# A nanobody against a DUF1797 domain-containing protein

A glutamate projected from a helix of the target, a DUF1797 domain-containing protein from Lactobacillaceae. It belonged to a site of mixed character, where other acidic side chains lay alongside leucines and a strand bearing two phenylalanines.

Target sequence: MTKSKLMGILNRLIAMLEDESGVEQNRRFEKDGNVACQVTLSQDKETWQLEEYQNNETFSFDDVDLVAIEVYDLLFDN

Starting nanobody (VHH): EVQLVESGGGLVKPGGSLRLSCAASGFTFTDYYMAWFRQAPGKEREFVSAITDTGSTAYARSVKGRFTISRDNAKNSLYLQMNSLRAEDTAVYYCAAVGLANASIRPRAFQYWGQGTLVTVSS

Backbone model:
Amino acid sequence: MTKSKLMGILNRLIAMLEDESGVEQNRRFEKDGNVACQVTLSQDKETWQLEEYQNNETFSFDDVDLVAIEVYDLLFDN
Amino acid sequence: EVQLVESGGGLVKPGGSLRLSCAASGFTFTDYYMAWFRQAPGKEREFVSAITDTGSTAYARSVKGRFTISRDNAKNSLYLQMNSLRAEDTAVYYCAAVGLANASIRPRAFQYWGQGTLVTVSS
Repeated sequence: MTKSKLMGILNRLIAMLEDESGVEQNRRFEKDGNVACQVTLSQDKETWQLEEYQNNETFSFDDVDLVAIEVYDLLFDN
Repeated sequence: EVQLVESGGGLVKPGGSLRLSCAASGFTFTDYYMAWFRQAPGKEREFVSAITDTGSTAYARSVKGRFTISRDNAKNSLYLQMNSLRAEDTAVYYCAAVGLANASIRPRAFQYWGQGTLVTVSS
């Protein structure tokens, strides 16, 4: 049985929302041993930033589901 | 017949504002995520902003804090409020739609496109 790739991404992102340390949260996602993107959650937990390393682009999202979909595309749909 | 018709483009000075509209017909509007893309001369079409059927949003960093996407599902309309315009915002702006099952910020995923409205930001 294959583990859900999207669920794995969501679990990591949800851990950022659930962190109560007050420290700005970020996670790096790798493809083939290289960092493909970095996700940052703002201190107020309202805004996600996604930096895509291959194309030097950054996007802002207000919904974890949209972030997860874009991360999935970067890691698996290329 | 599916149609997306943009309006509201024009000439504006740097620091100015414009509001773009996109009227949609021929499909169930609430089954689609809506987006704005833009294309400057000699450049690839780039993502500007998207809004889901439920109001969640995405923005390119270059426009975050200056542009606001919105939709009115009762009027089958998509909007882009553009404030603090800069010369680099000059482009043809396109309205686009993608079904919920194929959500993406990549232009090649979008199923329907408007013909575009020109925004020129110049002194």

Nothing here was measured: the structures were predicted, and every statement about binding was inferred from them. Residues are numbered sequentially along each chain, without an antibody numbering scheme.

In the starting model, the binder's CDR2 and adjoining framework paired backbone to backbone with target T58, S60 and D62, while CDR3 reached the helix glutamate, E70. A script chose the mutations, all in the binder. Each mutant was built on and compared with the best design so far, called the reference.

## 1. S56G

In CDR2, S56 lay against target D63 and hydrogen-bonded to it. Predicted affinity rose with glycine, and the mutant became the reference. G56 only grazed the target, but binder Y33 gained contact with target L66, binder S104 with target D73, and binder I105 with target F61, while binder R106 lost its salt bridge to target E52. The nanobody may have settled into a position worth more than the lost bonds.

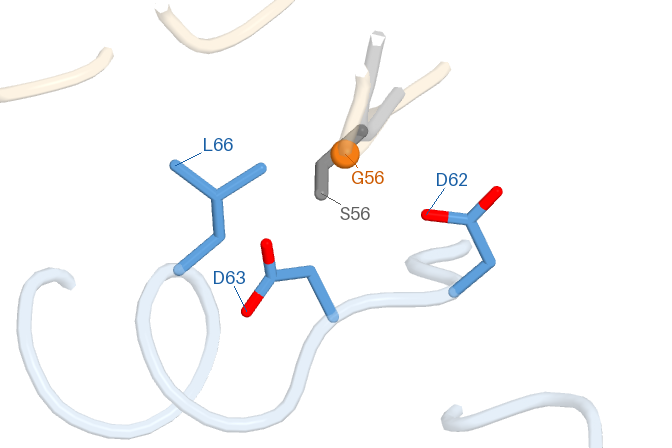
S56G beside target D62, D63 and L66, with the old side chain in gray, the new in orange and target residues in blue. In every panel, a dashed line is a polar contact in that particular model; the discussion ignores those that don't recur across predictions.

## 2. Y33F

The ring of Y33, in CDR1, rested on target L66. Removing its hydroxyl left the ranking about the same, and the mutation was set aside. Phenylalanine kept the leucine contact, which suggested that the ring did the work.

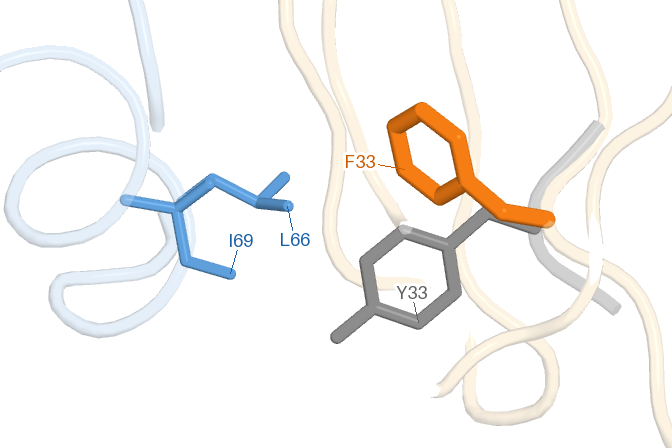
Y33F with target L66 and I69.

## 3. Y33F, P107E and A109R

The same mutation over target L66 returned with two in CDR3, where neither P107 nor A109 had a steady partner. This mutant was a better predicted binder, and all three mutations were carried forward.

R109 formed salt bridges with target D73 and D77, F33 stayed on the leucine, and E107 found no lasting contact. Binder S104 switched from target D73 to E70, the backbone of binder I105 also bonded to that glutamate, and binder R106 regained target E52. A new positive charge beside two aspartates was the likeliest explanation, although A109R was not tested alone.

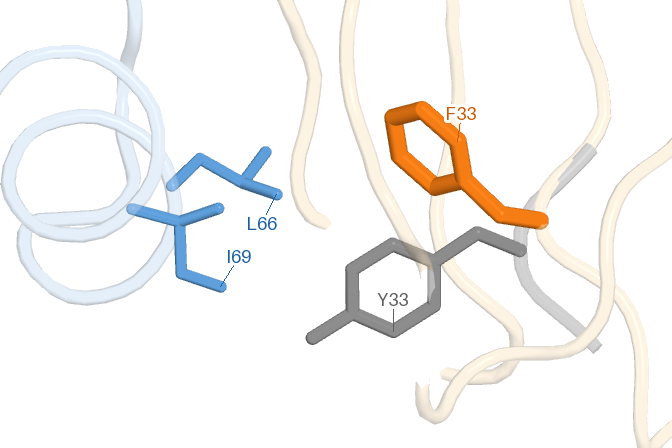
The Y33F mutation of this mutant, near target L66 and I69.

## 4. Y59V, A103S and R106G

Binder Y59 paired with the backbone of target S60, binder A103 brushed target I69 and E70, and binder R106 formed salt bridges with target E52, E70 and D73. With all three replaced, predicted affinity fell sharply. V59 kept the backbone bond and S103 remained peripheral, but G106 hardly reached the target. The loss of the arginine's charge pairs probably dominated, though the other mutations may have contributed.

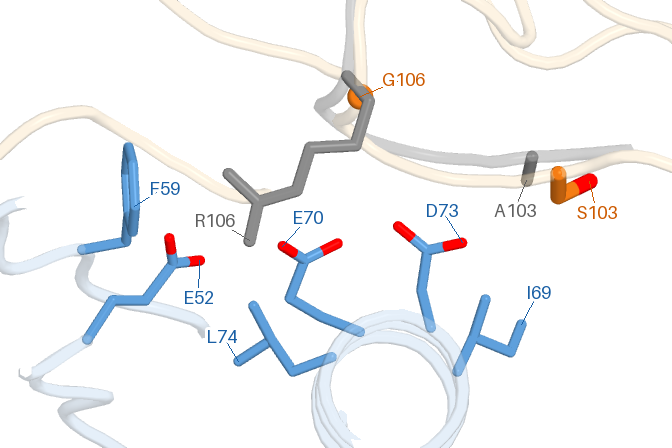
R106G and A103S among target E52, F59, I69, E70, D73 and L74.

## 5. F33Y, G55L and A58F

Three binder residues were enlarged: F33 on target L66, G55 at the fringe of target D62, and A58 against target F61. The mutant ranked far lower. It could not be placed on the target with confidence, so its contacts were unknown. One plausible cause was a phenyl ring crowding the space where alanine's methyl had fitted, between binder residues that held the backbone pairing.

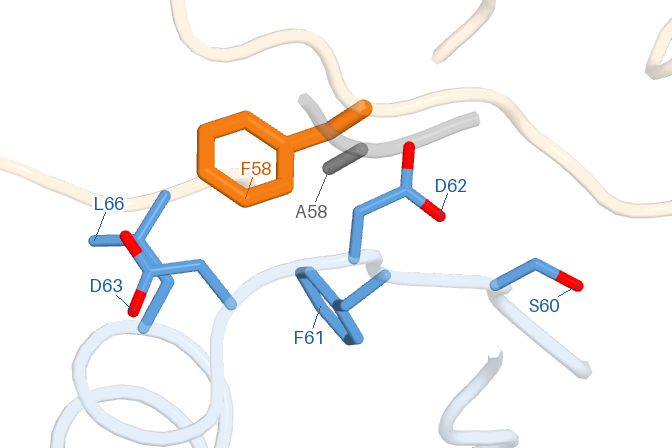
A58F with target S60, F61, D62, D63 and L66.

## 6. I105S

From CDR3, I105 nestled against target F59, F61 and E70, and its backbone hydrogen-bonded to the glutamate. Serine here was expected to hurt badly. No reliable pose emerged. A small polar side chain presumably could not cover the two aromatic rings, which pointed to I105 as a hydrophobic anchor.

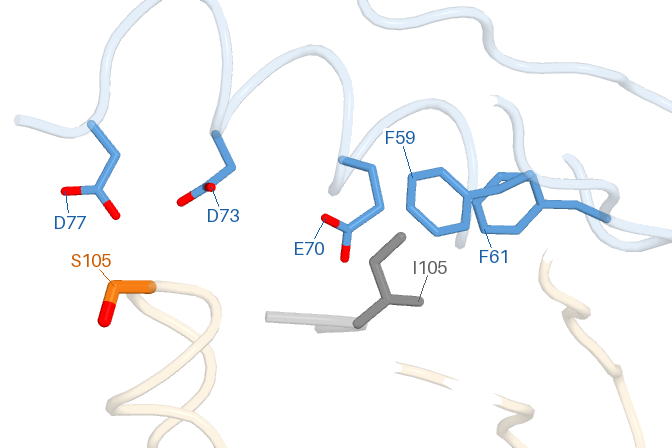
I105S laid onto the earlier design's pose, with target F59, F61, E70, D73 and D77.

## 7. Y59F

Binder Y59 held target S60 through a hydrogen bond between main chains. Predicted affinity hardly moved with phenylalanine, and the reference stood. The bond persisted, as was reasonable for an interaction that used no side-chain atoms.

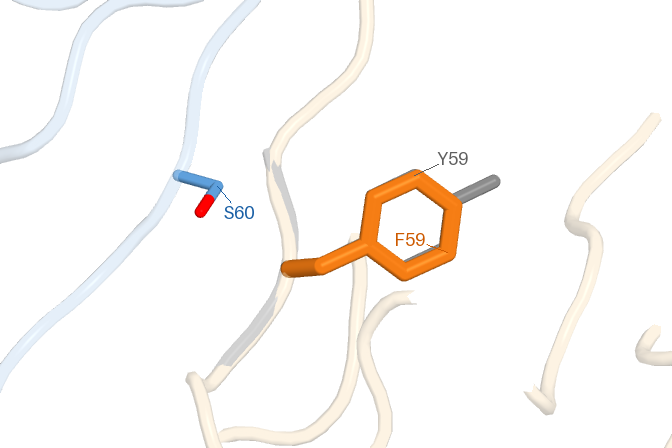
Binder mutation Y59F next to target S60.

## 8. T52S, N102Y and R106Q

Binder T52 touched target L66, binder N102 had no stable contact, and binder R106 engaged target E52, E70 and D73. The triple mutant was a poorer predicted binder. S52 only skimmed the leucine, Y102 gained no partner, and Q106 made hydrogen bonds to the two glutamates in place of salt bridges. Both the missing charge and the missing threonine methyl could have mattered, and their effects could not be separated.

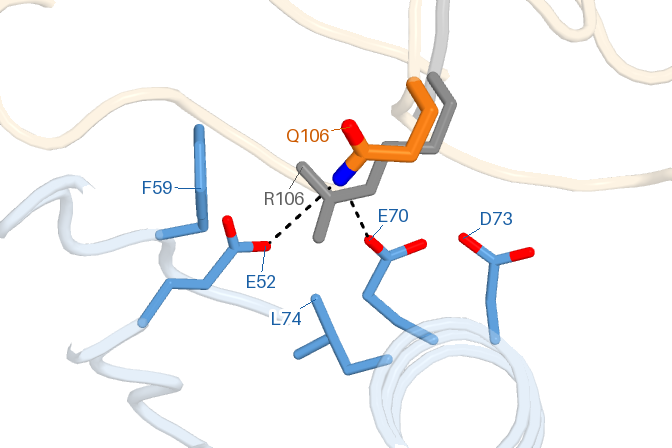
R106Q facing target E52, F59, E70, D73 and L74.

## 9. F33W

Binder F33 leaned on target L66. Exchanging it for tryptophan caused a large fall in predicted affinity. Yet W33 retained that contact and added target I69, so the contacts did not explain the result. The larger ring may have fitted only with strain.

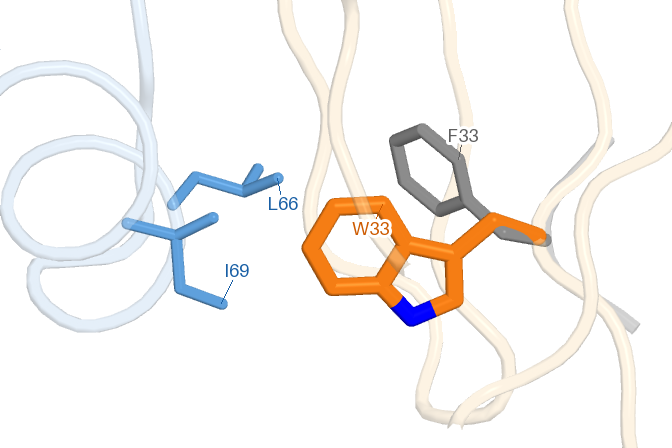
F33W alongside target L66 and I69.

## 10. R106Y

Binder R106, the partner of target E52, E70 and D73, was now changed alone. The tyrosine mutant ranked far below the reference. Y106 lay against target E52 and hydrogen-bonded to it, but the salt bridges vanished, as did the bond from binder S104 to target E70. A neutral ring with one hydroxyl seemed a poor substitute for a guanidinium group, which can serve several carboxylates at once.

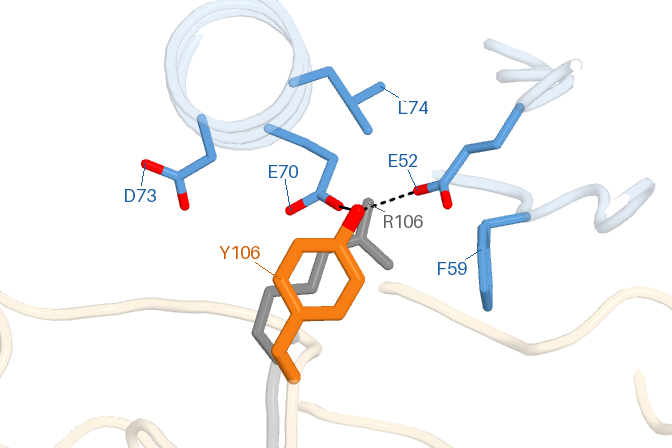
R106Y with target E52, F59, E70, D73 and L74.

## 11. F33Y, T52Y and I105K

Binder F33 and T52 both touched target L66, while binder I105 covered target F59, F61 and E70. Together, these mutations were expected to hurt. Both tyrosines still met the leucine. K105 left target F61 and formed salt bridges with target E52 and E70, while binder R106 lost those same partners and binder S104 lost its hydrogen bond. The lysine appeared to compete with its neighbor at the cost of hydrophobic contact, although the tyrosines may have shared the blame.

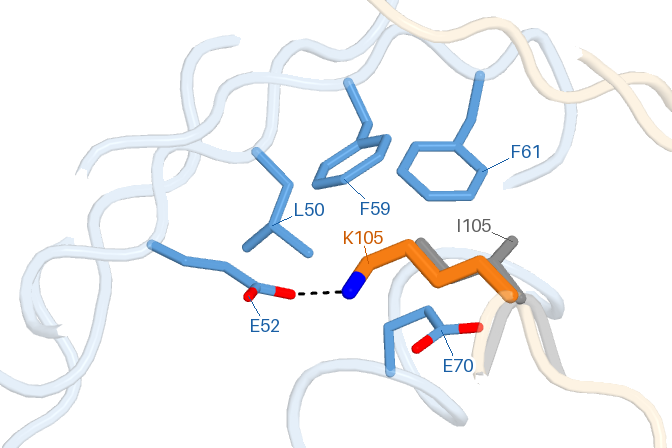
I105K amid target L50, E52, F59, F61 and E70.

## 12. R109K

In CDR3, R109 paired with target D73 and D77. Lysine ranked about level with it, and the reference kept arginine. K109 reproduced the salt bridges, suggesting that positive charge mattered more here than the shape of the group carrying it.

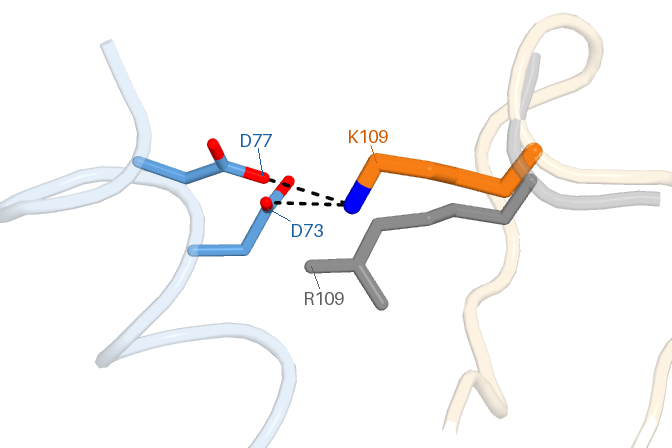
R109K opposite target D73 and D77.

## 13. Y59I, I105M and R108H

Binder Y59 bonded to the backbone of target S60, binder I105 sat on target F59, F61 and E70, and binder R108 formed salt bridges with target D73 and D77. Replacing all three made little difference to predicted affinity, and none of the mutations was retained.

I59 preserved the backbone bond, M105 lay against target F61, L66 and E70, and H108 hydrogen-bonded to target D77. Elsewhere, binder F33 reached target I69, binder K64 bonded to target S60, and binder S104 moved from target E70 to D73. Methionine seemed an adequate hydrophobic substitute, though gains and losses may have cancelled.

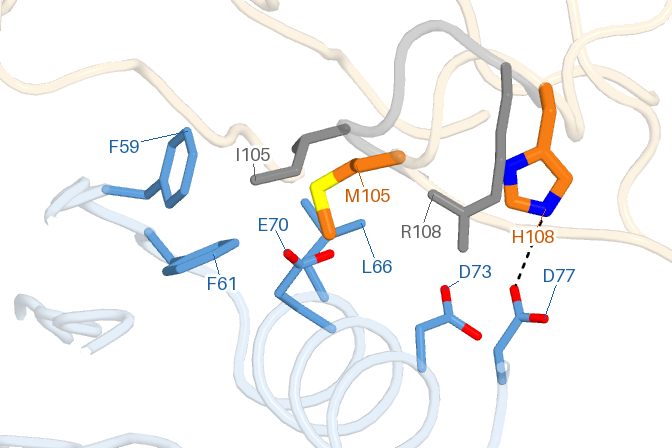
I105M and R108H with target F59, F61, L66, E70, D73 and D77.

## 14. S104K

The small CDR3 residue S104 hydrogen-bonded to target E70. With lysine in its place, the nanobody was a much poorer predicted binder. The modelled complex was too uncertain for its contacts to be read. Despite the acids nearby, there may have been no room for a long side chain, or serine may have supported the loop's shape.

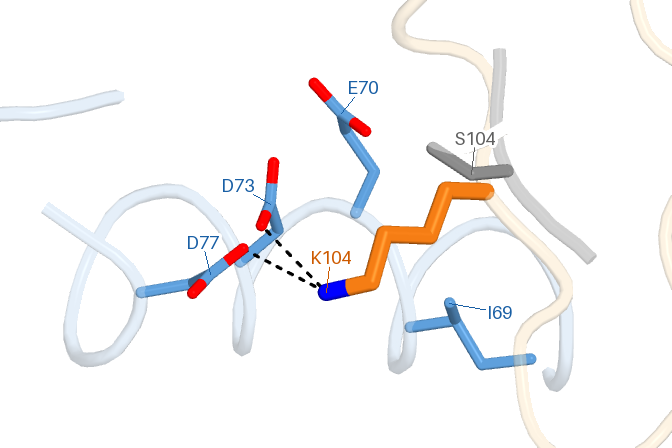
S104K near target I69, E70, D73 and D77.

## 15. G55F

In CDR2, G55 made only glancing contact with target D62. Phenylalanine was expected neither to help nor to hurt, so glycine stayed. F55 remained just as peripheral, probably pointing away from the interface. This tolerance of bulk strengthened the suspicion that A58F had been the damaging mutation in mutant 5.

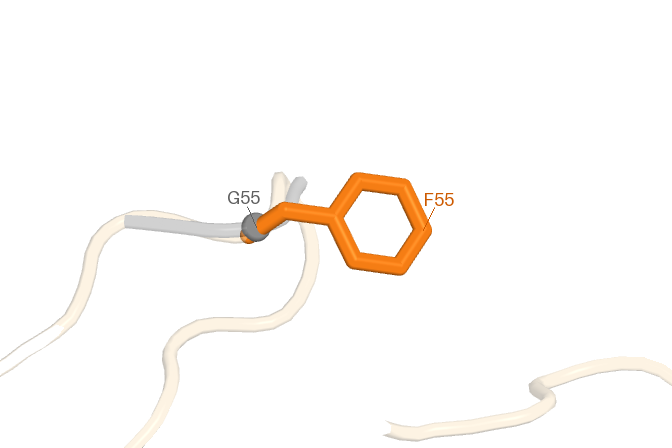
G55F, with no target residue close enough to be drawn.

## 16. G56R

Binder G56 lay at the edge of target D62, D63 and L66. Arginine raised predicted affinity, and this mutant became the reference. R56 rested against target D63, and binder R108 gained a hydrogen bond to the backbone of target D77. R56 formed no modelled salt bridge, but added contact and a positive charge near an acidic loop could explain why it outranked glycine, which had itself outranked serine.

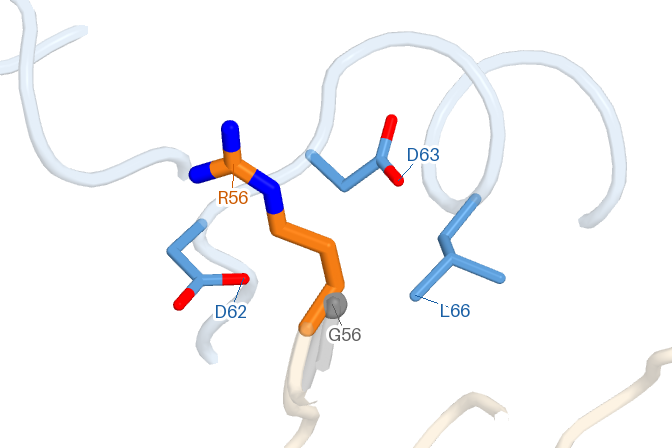
G56R beside target D62, D63 and L66.

## 17. R108H

Binder R108 now had a salt bridge to target D73 and a hydrogen bond to the backbone of target D77. Histidine, introduced alone, ranked lower. H108 made no persistent contact, and binder R106 also lost its bridge to target D73. The shorter, largely neutral side chain probably lacked both reach and charge. In mutant 13, the accompanying mutations or the different reference may have hidden this cost.

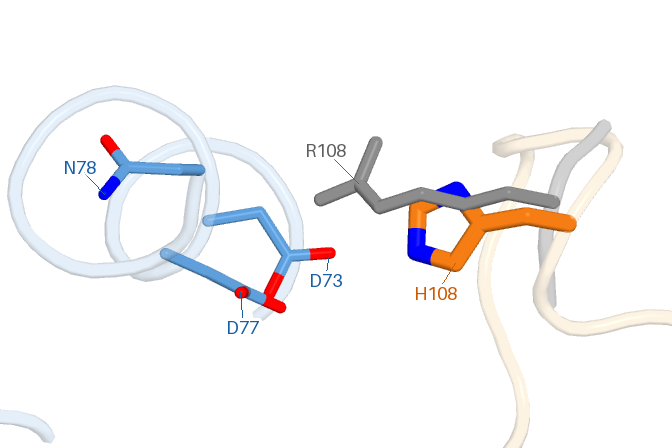
R108H with target D73, D77 and N78.

## 18. Y59I

Binder Y59 still paired with the main chain of target S60. The isoleucine mutant ranked about the same and was not adopted. The backbone bond survived, as it had with valine and phenylalanine, and binder K64 added a hydrogen bond to the same serine. The position seemed to contribute mainly through its backbone.

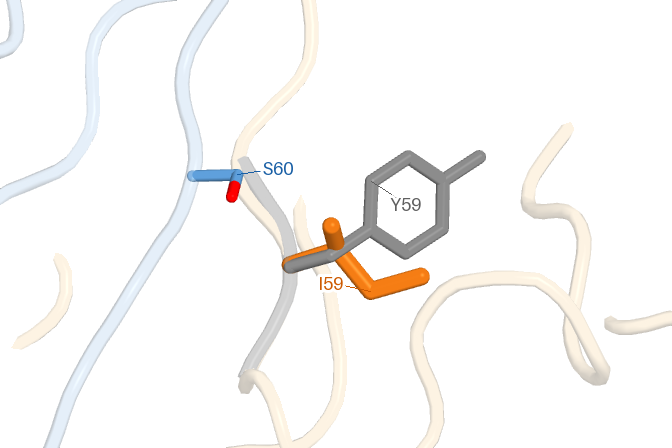
Binder mutation Y59I next to target S60.

## The resulting design and the target's preferences

Mutant 16 was the best design overall. It carried Y33F, S56R (by way of glycine), P107E and A109R, and it ranked far higher than the starting nanobody, with a confidently predicted interface.

Final sequence: EVQLVESGGGLVKPGGSLRLSCAASGFTFTDYFMAWFRQAPGKEREFVSAITDTGRTAYARSVKGRFTISRDNAKNSLYLQMNSLRAEDTAVYYCAAVGLANASIRERRFQYWGQGTLVTVSS

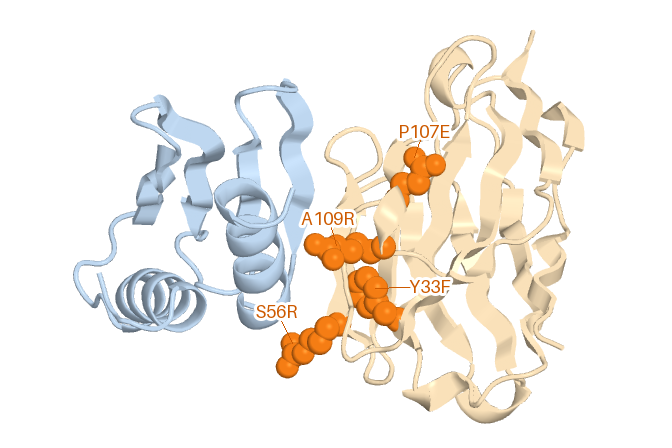
The whole final complex, with the target in pale blue, the binder in pale orange and the side chains that differ from the start as orange spheres.

The predictions favored a CDR3 that combined a hydrophobic anchor with well-placed positive charges. Isoleucine at binder position 105 covered target F59 and F61, and methionine was tolerated there in one combination. Arginine at binder position 106 engaged target E52, E70 and D73, while arginine at 108 and either arginine or lysine at 109 met target D73 and D77. Serine at binder position 104 supplied a hydrogen bond to target E70.

Outside CDR3, the favored design paired the backbones of binder T57, Y59 and R61 with target D62, S60 and T58. It placed a single aromatic ring at binder position 33 on target L66, alanine at 58 against target F61, and arginine at 56 beside target D63. Binder positions 55 and 59 accepted other side chains with little predicted effect.

The predictions argued against serine at binder position 105, neutral replacements for the arginines at 106 and 108, tryptophan at 33 and, less certainly, bulk at 58. Acidic as the site was, they did not reward positive charge everywhere: lysine at 104 ranked far lower, and a mutant with lysine at 105 also lost ground. Charge was expected to help where it could approach the target's acids without disturbing existing contacts.